# Changing a minibinder against a thioredoxin-dependent peroxiredoxin

The starting design is a 72-residue helical minibinder directed at a thioredoxin-dependent peroxiredoxin from Nitrososphaerota. All structures and binding effects described here come from computation, not from experiments.

Starting design: GGEYMKKFIEEFDKFVEKNPKYAKLFHEFLAKNHPDLDTDMFDFDDEEDQKKLFEAIVDFYEKNPEKLKKLQ

Target: MEVGDICPDFSLPSTRGEFRLGTRLGKNRYIILYFYPKDNTPGCTSEACSFRDNMGVLTRCGAEVYGISTDDIKSHEKFAQKYNLTFPLLSDKNGEISRLFDAYNSLFKTAKRKTFIISPEGRIVKIIDGVKPDEHVKLAIEFLEREVQRST

Backbone model:
Amino acid sequence: MEVGDICPDFSLPSTRGEFRLGTRLGKNRYIILYFYPKDNTPGCTSEACSFRDNMGVLTRCGAEVYGISTDDIKSHEKFAQKYNLTFPLLSDKNGEISRLFDAYNSLFKTAKRKTFIISPEGRIVKIIDGVKPDEHVKLAIEFLEREVQRST
Amino acid sequence: GGEYMKKFIEEFDKFVEKNPKYAKLFHEFLAKNHPDLDTDMFDFDDEEDQKKLFEAIVDFYEKNPEKLKKLQ
């Protein structure tokens, strides 16, 4: 999966019902899909709270945020409630979608920490990988702010 | 630093992905030899967890050299 690729459509259960990527595209908004290893670990909690705390900026940039891990929906619901997360969490229990995005860790059967930004047209325009958890939100904001500047 | 250990762990994960029988062997090895490593709460971006896993992989290679030679 590389920048410029057409993002494959997929469906997953979420904390807000069934998610399907195709229904979110084509409405002049960016989609942030952030894969993370596991609910309630320190790094994953920090990342989720950082997305939560920056939802205002992200929304103003025209972005929707979706977190993805291999935890089940029940775990996601508790995690989201505990930390007042304001965006959906997707459950990829068998790791199928994580593998599709080159974001699967076979050793522990968890997602890797990897963030994709998908354009309104359905193309991958940014991949964030190999950085600390708190850098994912920062880099996503920086990218989107540049995209807004280029459009104006 | 932590970037070297992270890359080493990722290479081992790719090896295990291509050789699923060694995933089972490694998990059995962890349970017997590294019970302090919590695979349910493991975070690949946490430096302490990275260190524990790195050391466990090195220990696995040292104790099972013949099995790893067959896969190269």
């Amino acid at each position: 999966m590389e920048v410029g690729d057409i993002c494959p459509d997929f469906s997953l259960p979420s904390t807000r019902g069934e998610f399907r990527l195709g229904t979110r595209l084509g409405k002049n908004r960016y989609i942030i899909l952030y894969f993370y290893p596991k609910d309630n670990t320190p790094g994953c909690t920090s990342e989720a709270c950082s997305f939560r705390d920056n939802m205002g900026v992200l929304t103003r940039c025209g972005a929707e945020v979706y977190g993805i891990s291999t935890d089940d929906i029940k775990s996601h619901e508790k995690f989201a409630q505990k930390y007042n997360l304001t965006f959906p969490l997707l459950s990829d229990k068998n790791g199928e979608i994580s593998r599709l995005f080159d974001a699967y860790n076979s050793l522990f059967k968890t997602a890797k920490r990897k963030t994709f930004i998908i354009s309104p047209e359905g193309r991958i325009v940014k991949i964030i990988d190999g950085v600390k958890p708190d850098e994912h939100v920062k880099l996503a904001i920086e990218f989107l702010e540049r995209e807004v500047q280029r459009s104006t | 630093g932590g970037e070297y250990m992270k890359k080493f762990i990722e290479e081992f994960d790719k090896f295990v992905e291509k050789n699923p029988k060694y995933a089972k062997l490694f998990h059995e090895f962890l349970a017997k030899n590294h019970p302090d490593l919590d695979t349910d709460m493991f975070d690949f971006d946490d430096e302490e967890d990275q260190k524990k896993l790195f050391e466990a992989i090195v220990d696995f290679y040292e104790k099972n050299p013949e099995k790893l030679k067959k896969l190269q």

The binder sits around a target loop that presents Leu107 and Phe108. Binder residues Phe12, Val16, Phe26 and Leu53 surround the leucine, while His27, Leu37, Thr39, Phe42, Phe44 and Leu53 meet the phenylalanine. The binder's Asp13 and His27 hydrogen-bond to that loop's backbone, and its Asp43 and Asp45 form salt bridges with target Arg113.

Each step changes the template, meaning the best design so far, and is compared with it. Residues belong to the binder unless marked as the target's.

## Step 1: Asparagine in place of Asp13, serine in place of Asp43

Asp13, in helix 1, hydrogen-bonds to the backbone of target Ser106 and Leu107. Loop residue Asp43 pairs with target Arg113.

Computed binding goes down, and the template stays. The variant cannot be placed reliably. Removing both carboxylates may weaken these polar anchors, though their separate effects are unknown.

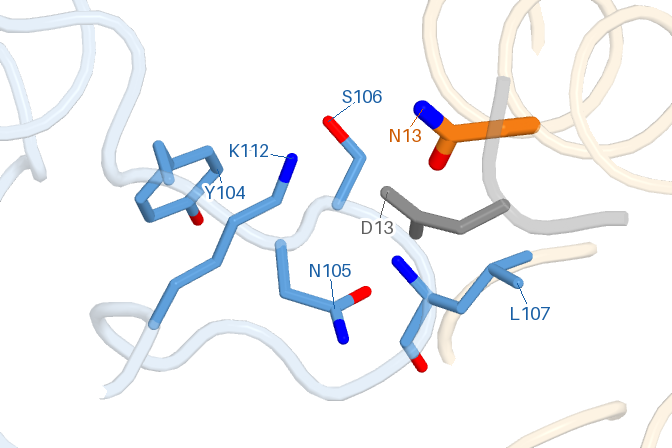
Asparagine (orange) in place of Asp13 (gray), with target Asn105, Ser106 and Leu107 in blue. Only one of the repeated predictions is pictured each time, with dashes for its possible hydrogen bonds; some don't hold up in repeat predictions, and the text doesn't count them.

## Step 2: Tryptophan in place of Lys6, serine in place of Met41

Lys6, in helix 1, has no lasting target contact, while loop residue Met41 rests against target Thr41.

The ranking hardly moves, so neither change is kept. Neither new residue engages the target. Asp43's bridge and Asp45's packing with target Arg113 disappear, perhaps offset by Phe44 reaching target Pro37.

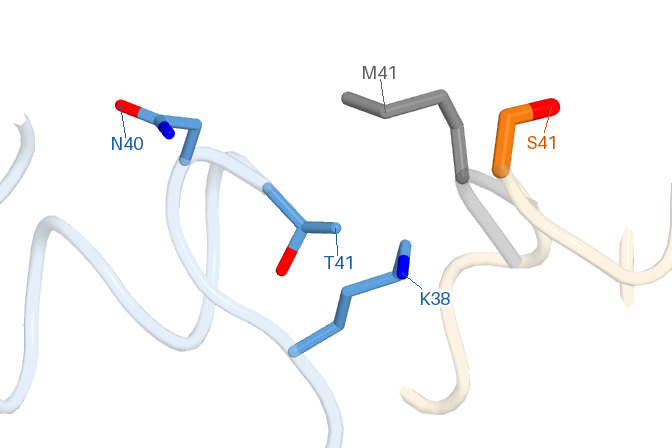
Serine in place of Met41, with target Lys38, Asn40 and Thr41.

## Step 3: Leucine in place of Val16, methionine in place of Glu17

These helix 1 neighbours touch target Leu107 and Ser106, respectively.

The pair is predicted to diminish binding and is dropped. No dependable complex emerges, so crowding by the larger leucine is only a possibility.

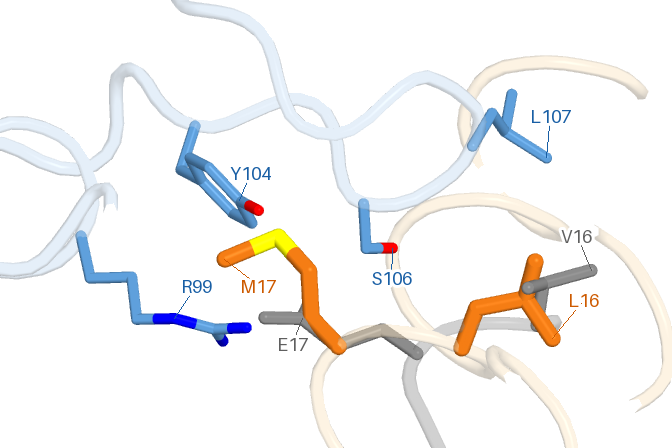
Leucine in place of Val16 and methionine in place of Glu17, with target Arg99, Ser106 and Leu107.

## Step 4: Isoleucine in place of Glu17, valine in place of Phe44

Glu17 lies against target Ser106, and loop residue Phe44 against target Asn105 and Phe108.

This variant ranks lower and is discarded. Its position on the target is uncertain. Isoleucine may suit the polar surroundings poorly, or valine may be too small.

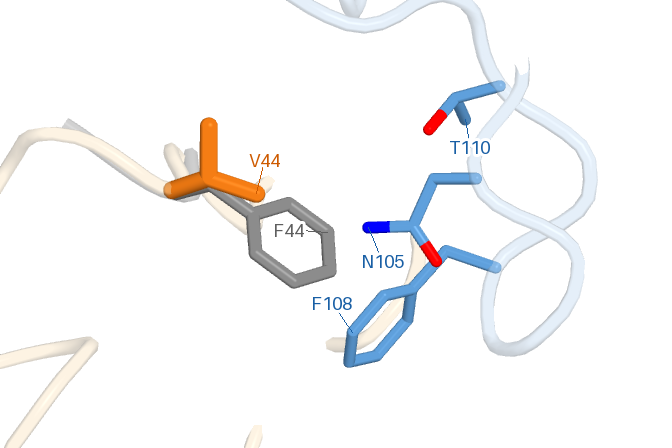
Valine in place of Phe44, with target Asn105, Phe108 and Thr110.

## Step 5: Asparagine in place of Phe12, tyrosine in place of Phe42, tryptophan in place of Leu53

Phe12 (helix 1) meets target Leu107, Phe42 (loop) meets target Phe108, and Leu53 (helix 3) touches both.

Predicted affinity decreases, leaving the template unchanged. There is no trustworthy geometry to inspect, but added polarity and bulk plausibly disrupt this hydrophobic pocket.

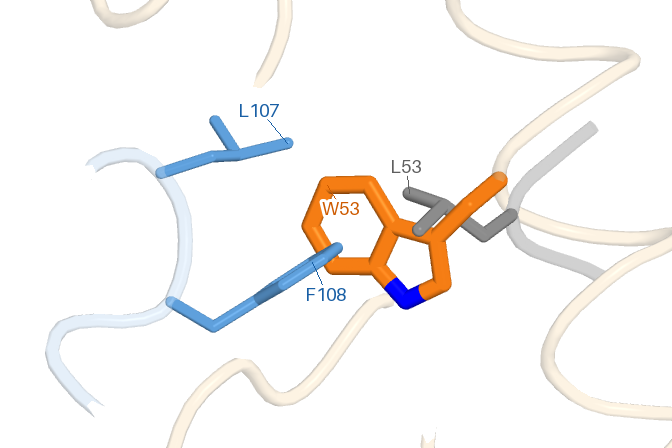
Tryptophan in place of Leu53, with target Leu107 and Phe108.

## Step 6: Aspartate in place of Glu17, glutamate in place of Asp40

Glu17 touches target Ser106, while loop residue Asp40 grazes target Lys38.

Computed binding goes up, and both changes enter the template. Asp17 gains a salt bridge with target Arg99 and a hydrogen bond to target Ser106, whereas Glu40 remains marginal. The shorter acid at position 17 probably places its charge better.

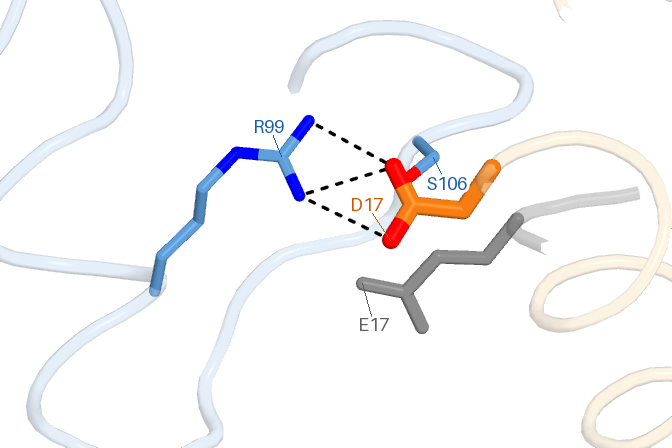
Aspartate in place of Glu17, with target Arg99 and Ser106.

## Step 7: Arginine in place of Lys6, leucine in place of Phe44

In this template Lys6 just brushes target Gly130, and Phe44 contacts target Asn105 and Phe108.

The variant is superior by the score and becomes the template. Arg6 holds no stable contact and Leu44 only skims target Asn105, so the contacts do not explain the gain.

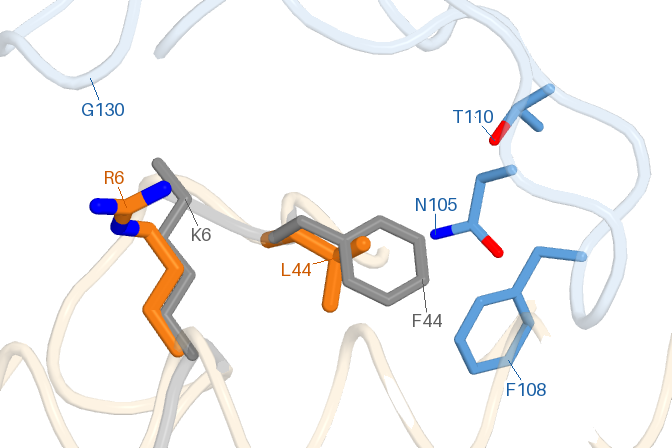
Leucine in place of Phe44 and arginine in place of Lys6, with target Asn105, Phe108 and Gly130.

## Step 8: Tyrosine in place of Asp13, tryptophan in place of both Asp45 and Glu47

Asp13 holds the target loop's backbone, loop residue Asp45 pairs with target Arg113, and Glu47 (helix 3) has no regular partner.

Predicted affinity decreases sharply, and the changes are rejected. No reliable arrangement is found. Aromatic rings cannot reproduce a carboxylate's interactions, so two polar anchors are probably lost together.

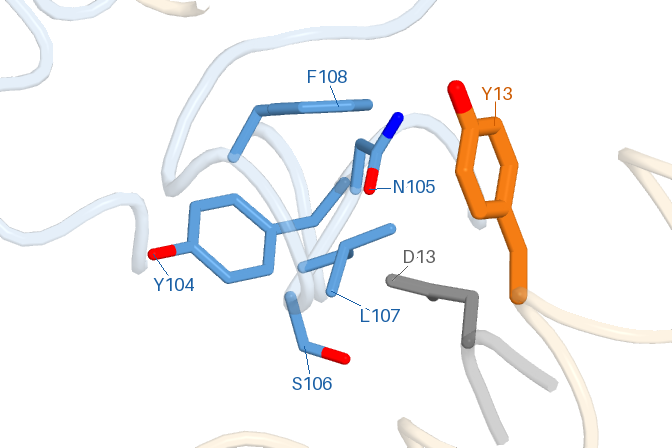
Tyrosine in place of Asp13, with target residues Tyr104 through Phe108.

## Step 9: Tryptophan in place of Phe12, asparagine in place of Asp17

Phe12 presses against target Leu107, and Asp17 bonds with target Arg99 and Ser106.

The design ranks far lower, so the template stands. Its placement is unresolved. Tryptophan may overfill the pocket, while neutral asparagine cannot form a salt bridge.

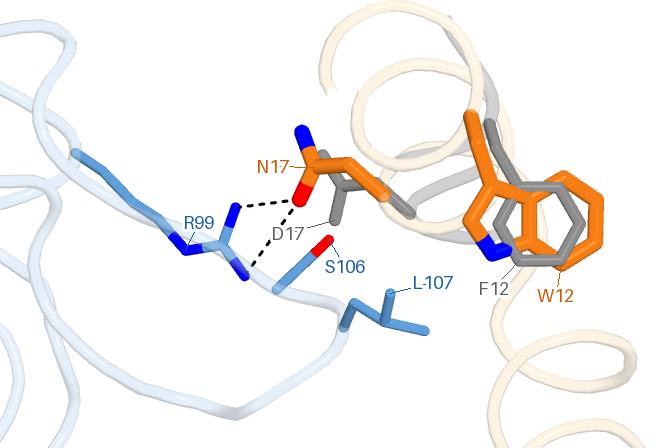
Tryptophan in place of Phe12 and asparagine in place of Asp17, with target Arg99, Ser106 and Leu107.

## Step 10: Glutamate in place of Asp17, serine in place of Thr39

Asp17 links target Arg99 and Ser106, while loop residue Thr39 touches target Phe108.

The result is inferior by the score and is set aside. Glu17 still touches the target serine but loses both polar bonds, Ser39 disengages, and Met41 leaves target Thr41. This fits a preference for aspartate, although threonine's missing methyl may also matter.

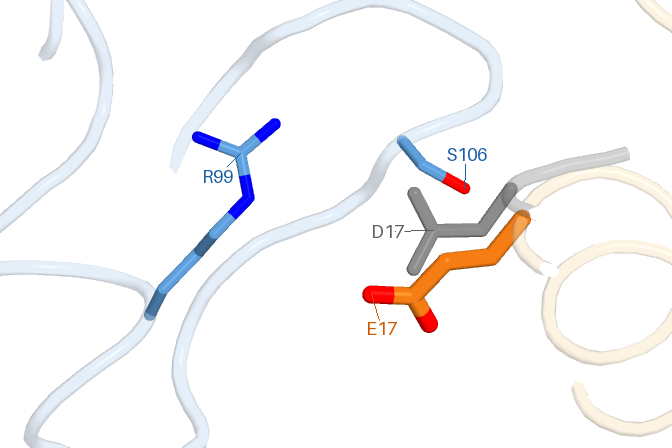
Glutamate in place of Asp17, with target Arg99 and Ser106.

## Step 11: Isoleucine in place of Phe42, lysine in place of Glu62

Phe42 lies against target Phe108, whereas Glu62, in helix 3, is outside the interface.

Together the changes are predicted to boost binding, and both are kept. Ile42 retains the contact and Lys62 makes none. A better hydrophobic fit or altered overall charge could be responsible.

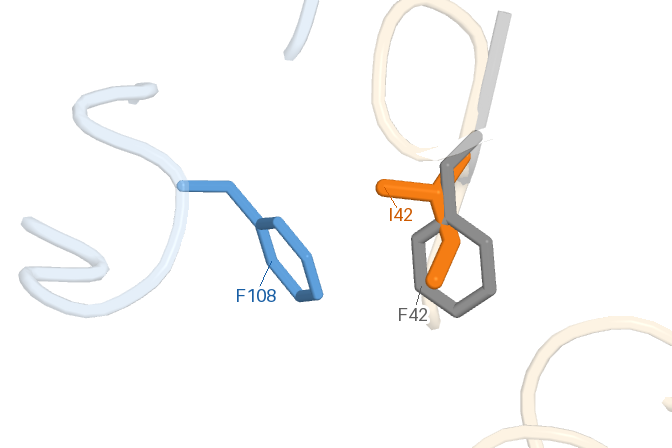
Isoleucine in place of Phe42, with target Phe108.

## Step 12: Valine in place of Ala23, threonine in place of Glu40, glutamate in place of Asp43

Ala23 (helix 2) lacks a target partner, Glu40 grazes target Lys38, and Asp43 bridges to target Arg113.

Computed binding is essentially level, and the template is retained. Val23 and Thr40 touch the target only lightly. Glu43 keeps the bridge and adds hydrogen bonds to target Thr41 and the backbone of target Gly43 and Cys44. Leu44 reaches target Phe108, but His27 loses its packing against target Leu107. Gains and costs may cancel.

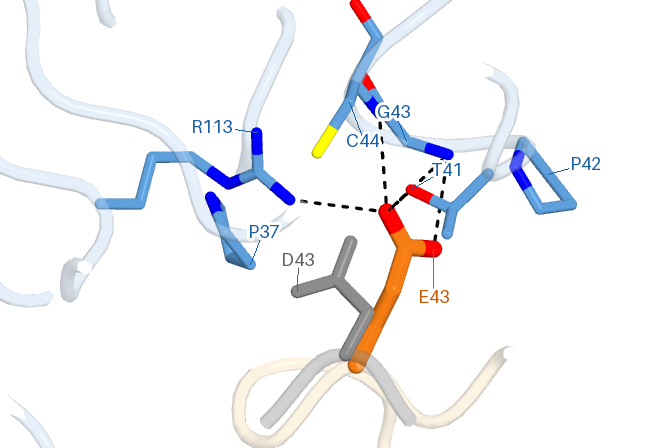
Glutamate in place of Asp43, with target Thr41, Gly43, Cys44 and Arg113.

## Step 13: Aspartate in place of both Glu10 and Glu47, alanine in place of Glu28

None of these glutamates, one in each of helices 1 to 3, consistently contacts the target.

Predicted affinity increases, and all three changes carry forward. Asp10 pairs with target Lys112 and Asp47 with target Lys132, while Ala28 stays unengaged. The new salt bridges are the likeliest cause, though neither is tested alone.

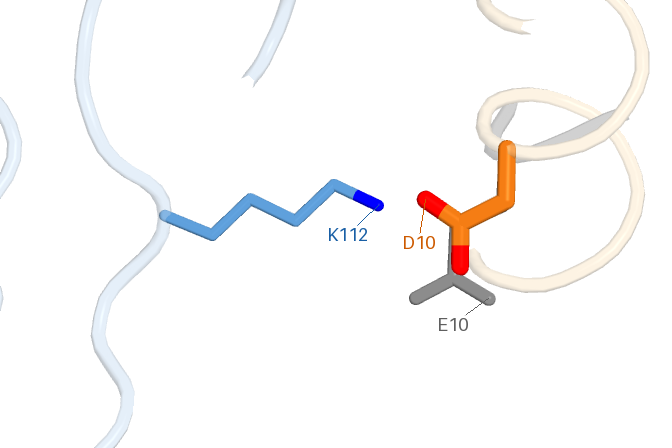
Aspartate in place of Glu10, with target Lys112.

## Step 14: Phenylalanine in place of Tyr22, tyrosine in place of His34

Tyr22 (helix 2) and His34 (loop) both lie outside the interface.

Computed binding goes down, so neither change stays. The replacements also lack target contacts, but His27 comes away from target Phe108, suggesting an indirect shift within the binder.

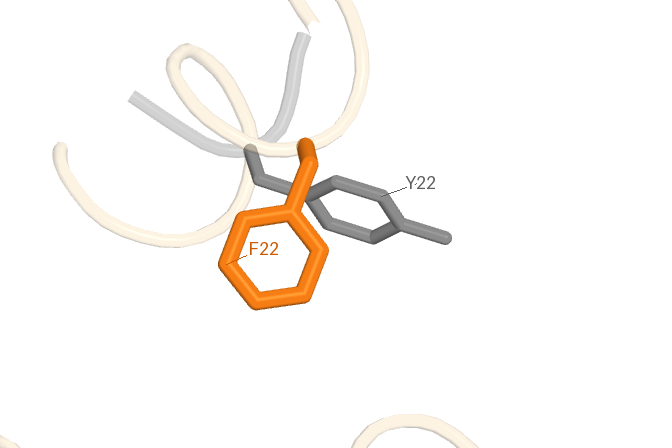
Phenylalanine in place of Tyr22, with no target residue near enough to draw.

## Step 15: Leucine in place of Gly2, glycine in place of Ala23, glutamate in place of Asn33

Gly2 is in helix 1 and the others are in helix 2, all without persistent target contacts.

Predicted affinity stays about the same, and the template is unchanged. The new residues find no partners either, which probably explains the indifference.

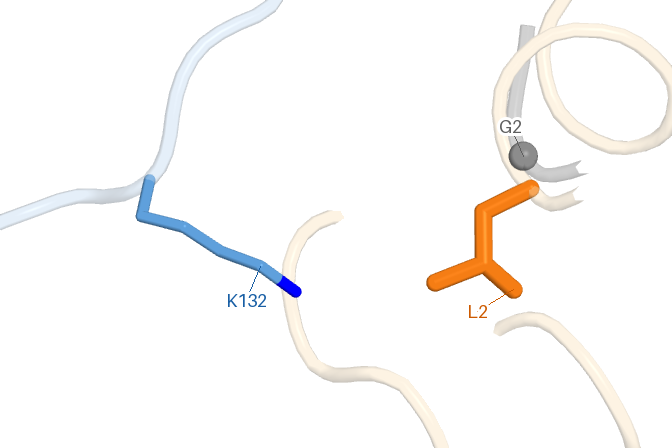
Leucine in place of Gly2, with target Lys132.

## Step 16: Asparagine in place of Asp17, leucine in place of Phe26, alanine in place of Leu53

Asp17 pairs with target Arg99, Phe26 (helix 2) meets target Leu107, and Leu53 meets target Phe108.

The variant is far inferior by the score and is dropped. Asn17 hydrogen-bonds to target Arg99 and Ser106 without a salt bridge. Leu26 and Ala53 keep their partners, but His27 loses its packing and Asp10 its bridge. Lost charge and a looser pocket may both contribute.

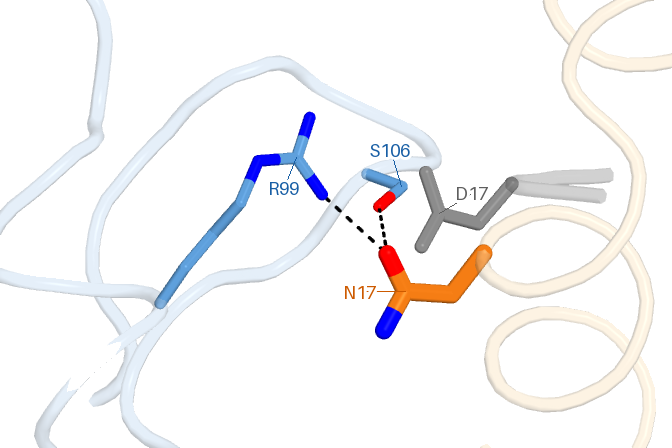
Asparagine in place of Asp17, with target Arg99 and Ser106.

## Step 17: Lysine in place of both Phe15 and Glu48, leucine in place of Ile57

Phe15 (helix 1), Glu48 and Ile57 (both helix 3) make no sustained target contact.

This design ranks higher and becomes the template. The new residues remain outside the interface, while Val16 gains contact with target Ser106. A subtle repositioning is possible, but the cause is unclear.

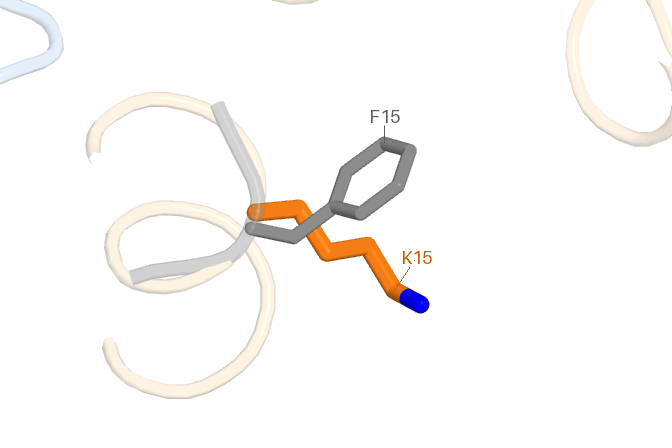
Lysine in place of Phe15, with no target residue within drawing range.

## The final design and what the target wants

The design from step 17 is the overall best and ranks far higher than the start. It combines the changes from steps 6, 7, 11, 13 and 17.

Final design: GGEYMRKFIDEFDKKVDKNPKYAKLFHAFLAKNHPDLDTEMIDLDDDKDQKKLFEALVDFYKKNPEKLKKLQ

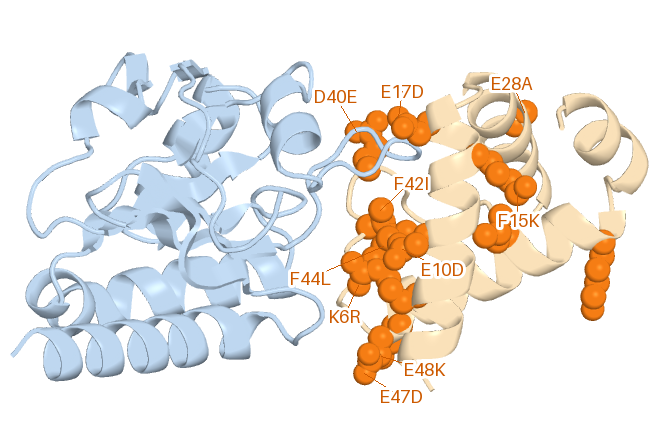
The final complex, with the target pale blue, the binder pale orange and changed side chains as orange spheres.

The predictions favor a snug, largely hydrophobic pocket around target Leu107 and Phe108, built from Phe12, Val16, Phe26, His27, Thr39, Ile42 and Leu53, with Asp13 and His27 hydrogen-bonding to the target backbone. Positions 42 and 44 need not be aromatic.

Around that pocket, they favor short acids facing positive charges: Asp17 at target Arg99, Asp43 and Asp45 at target Arg113, and Asp47 at target Lys132. Glutamate also appears tolerated at position 43. Asp10's bridge is less certain, as it is absent from the final interface.

They disfavor combinations that remove the charge at position 13 or 17, enlarge pocket positions 12, 16 or 53, or shrink positions 26 and 53. Because every step combines changes, each single-position preference remains an inference.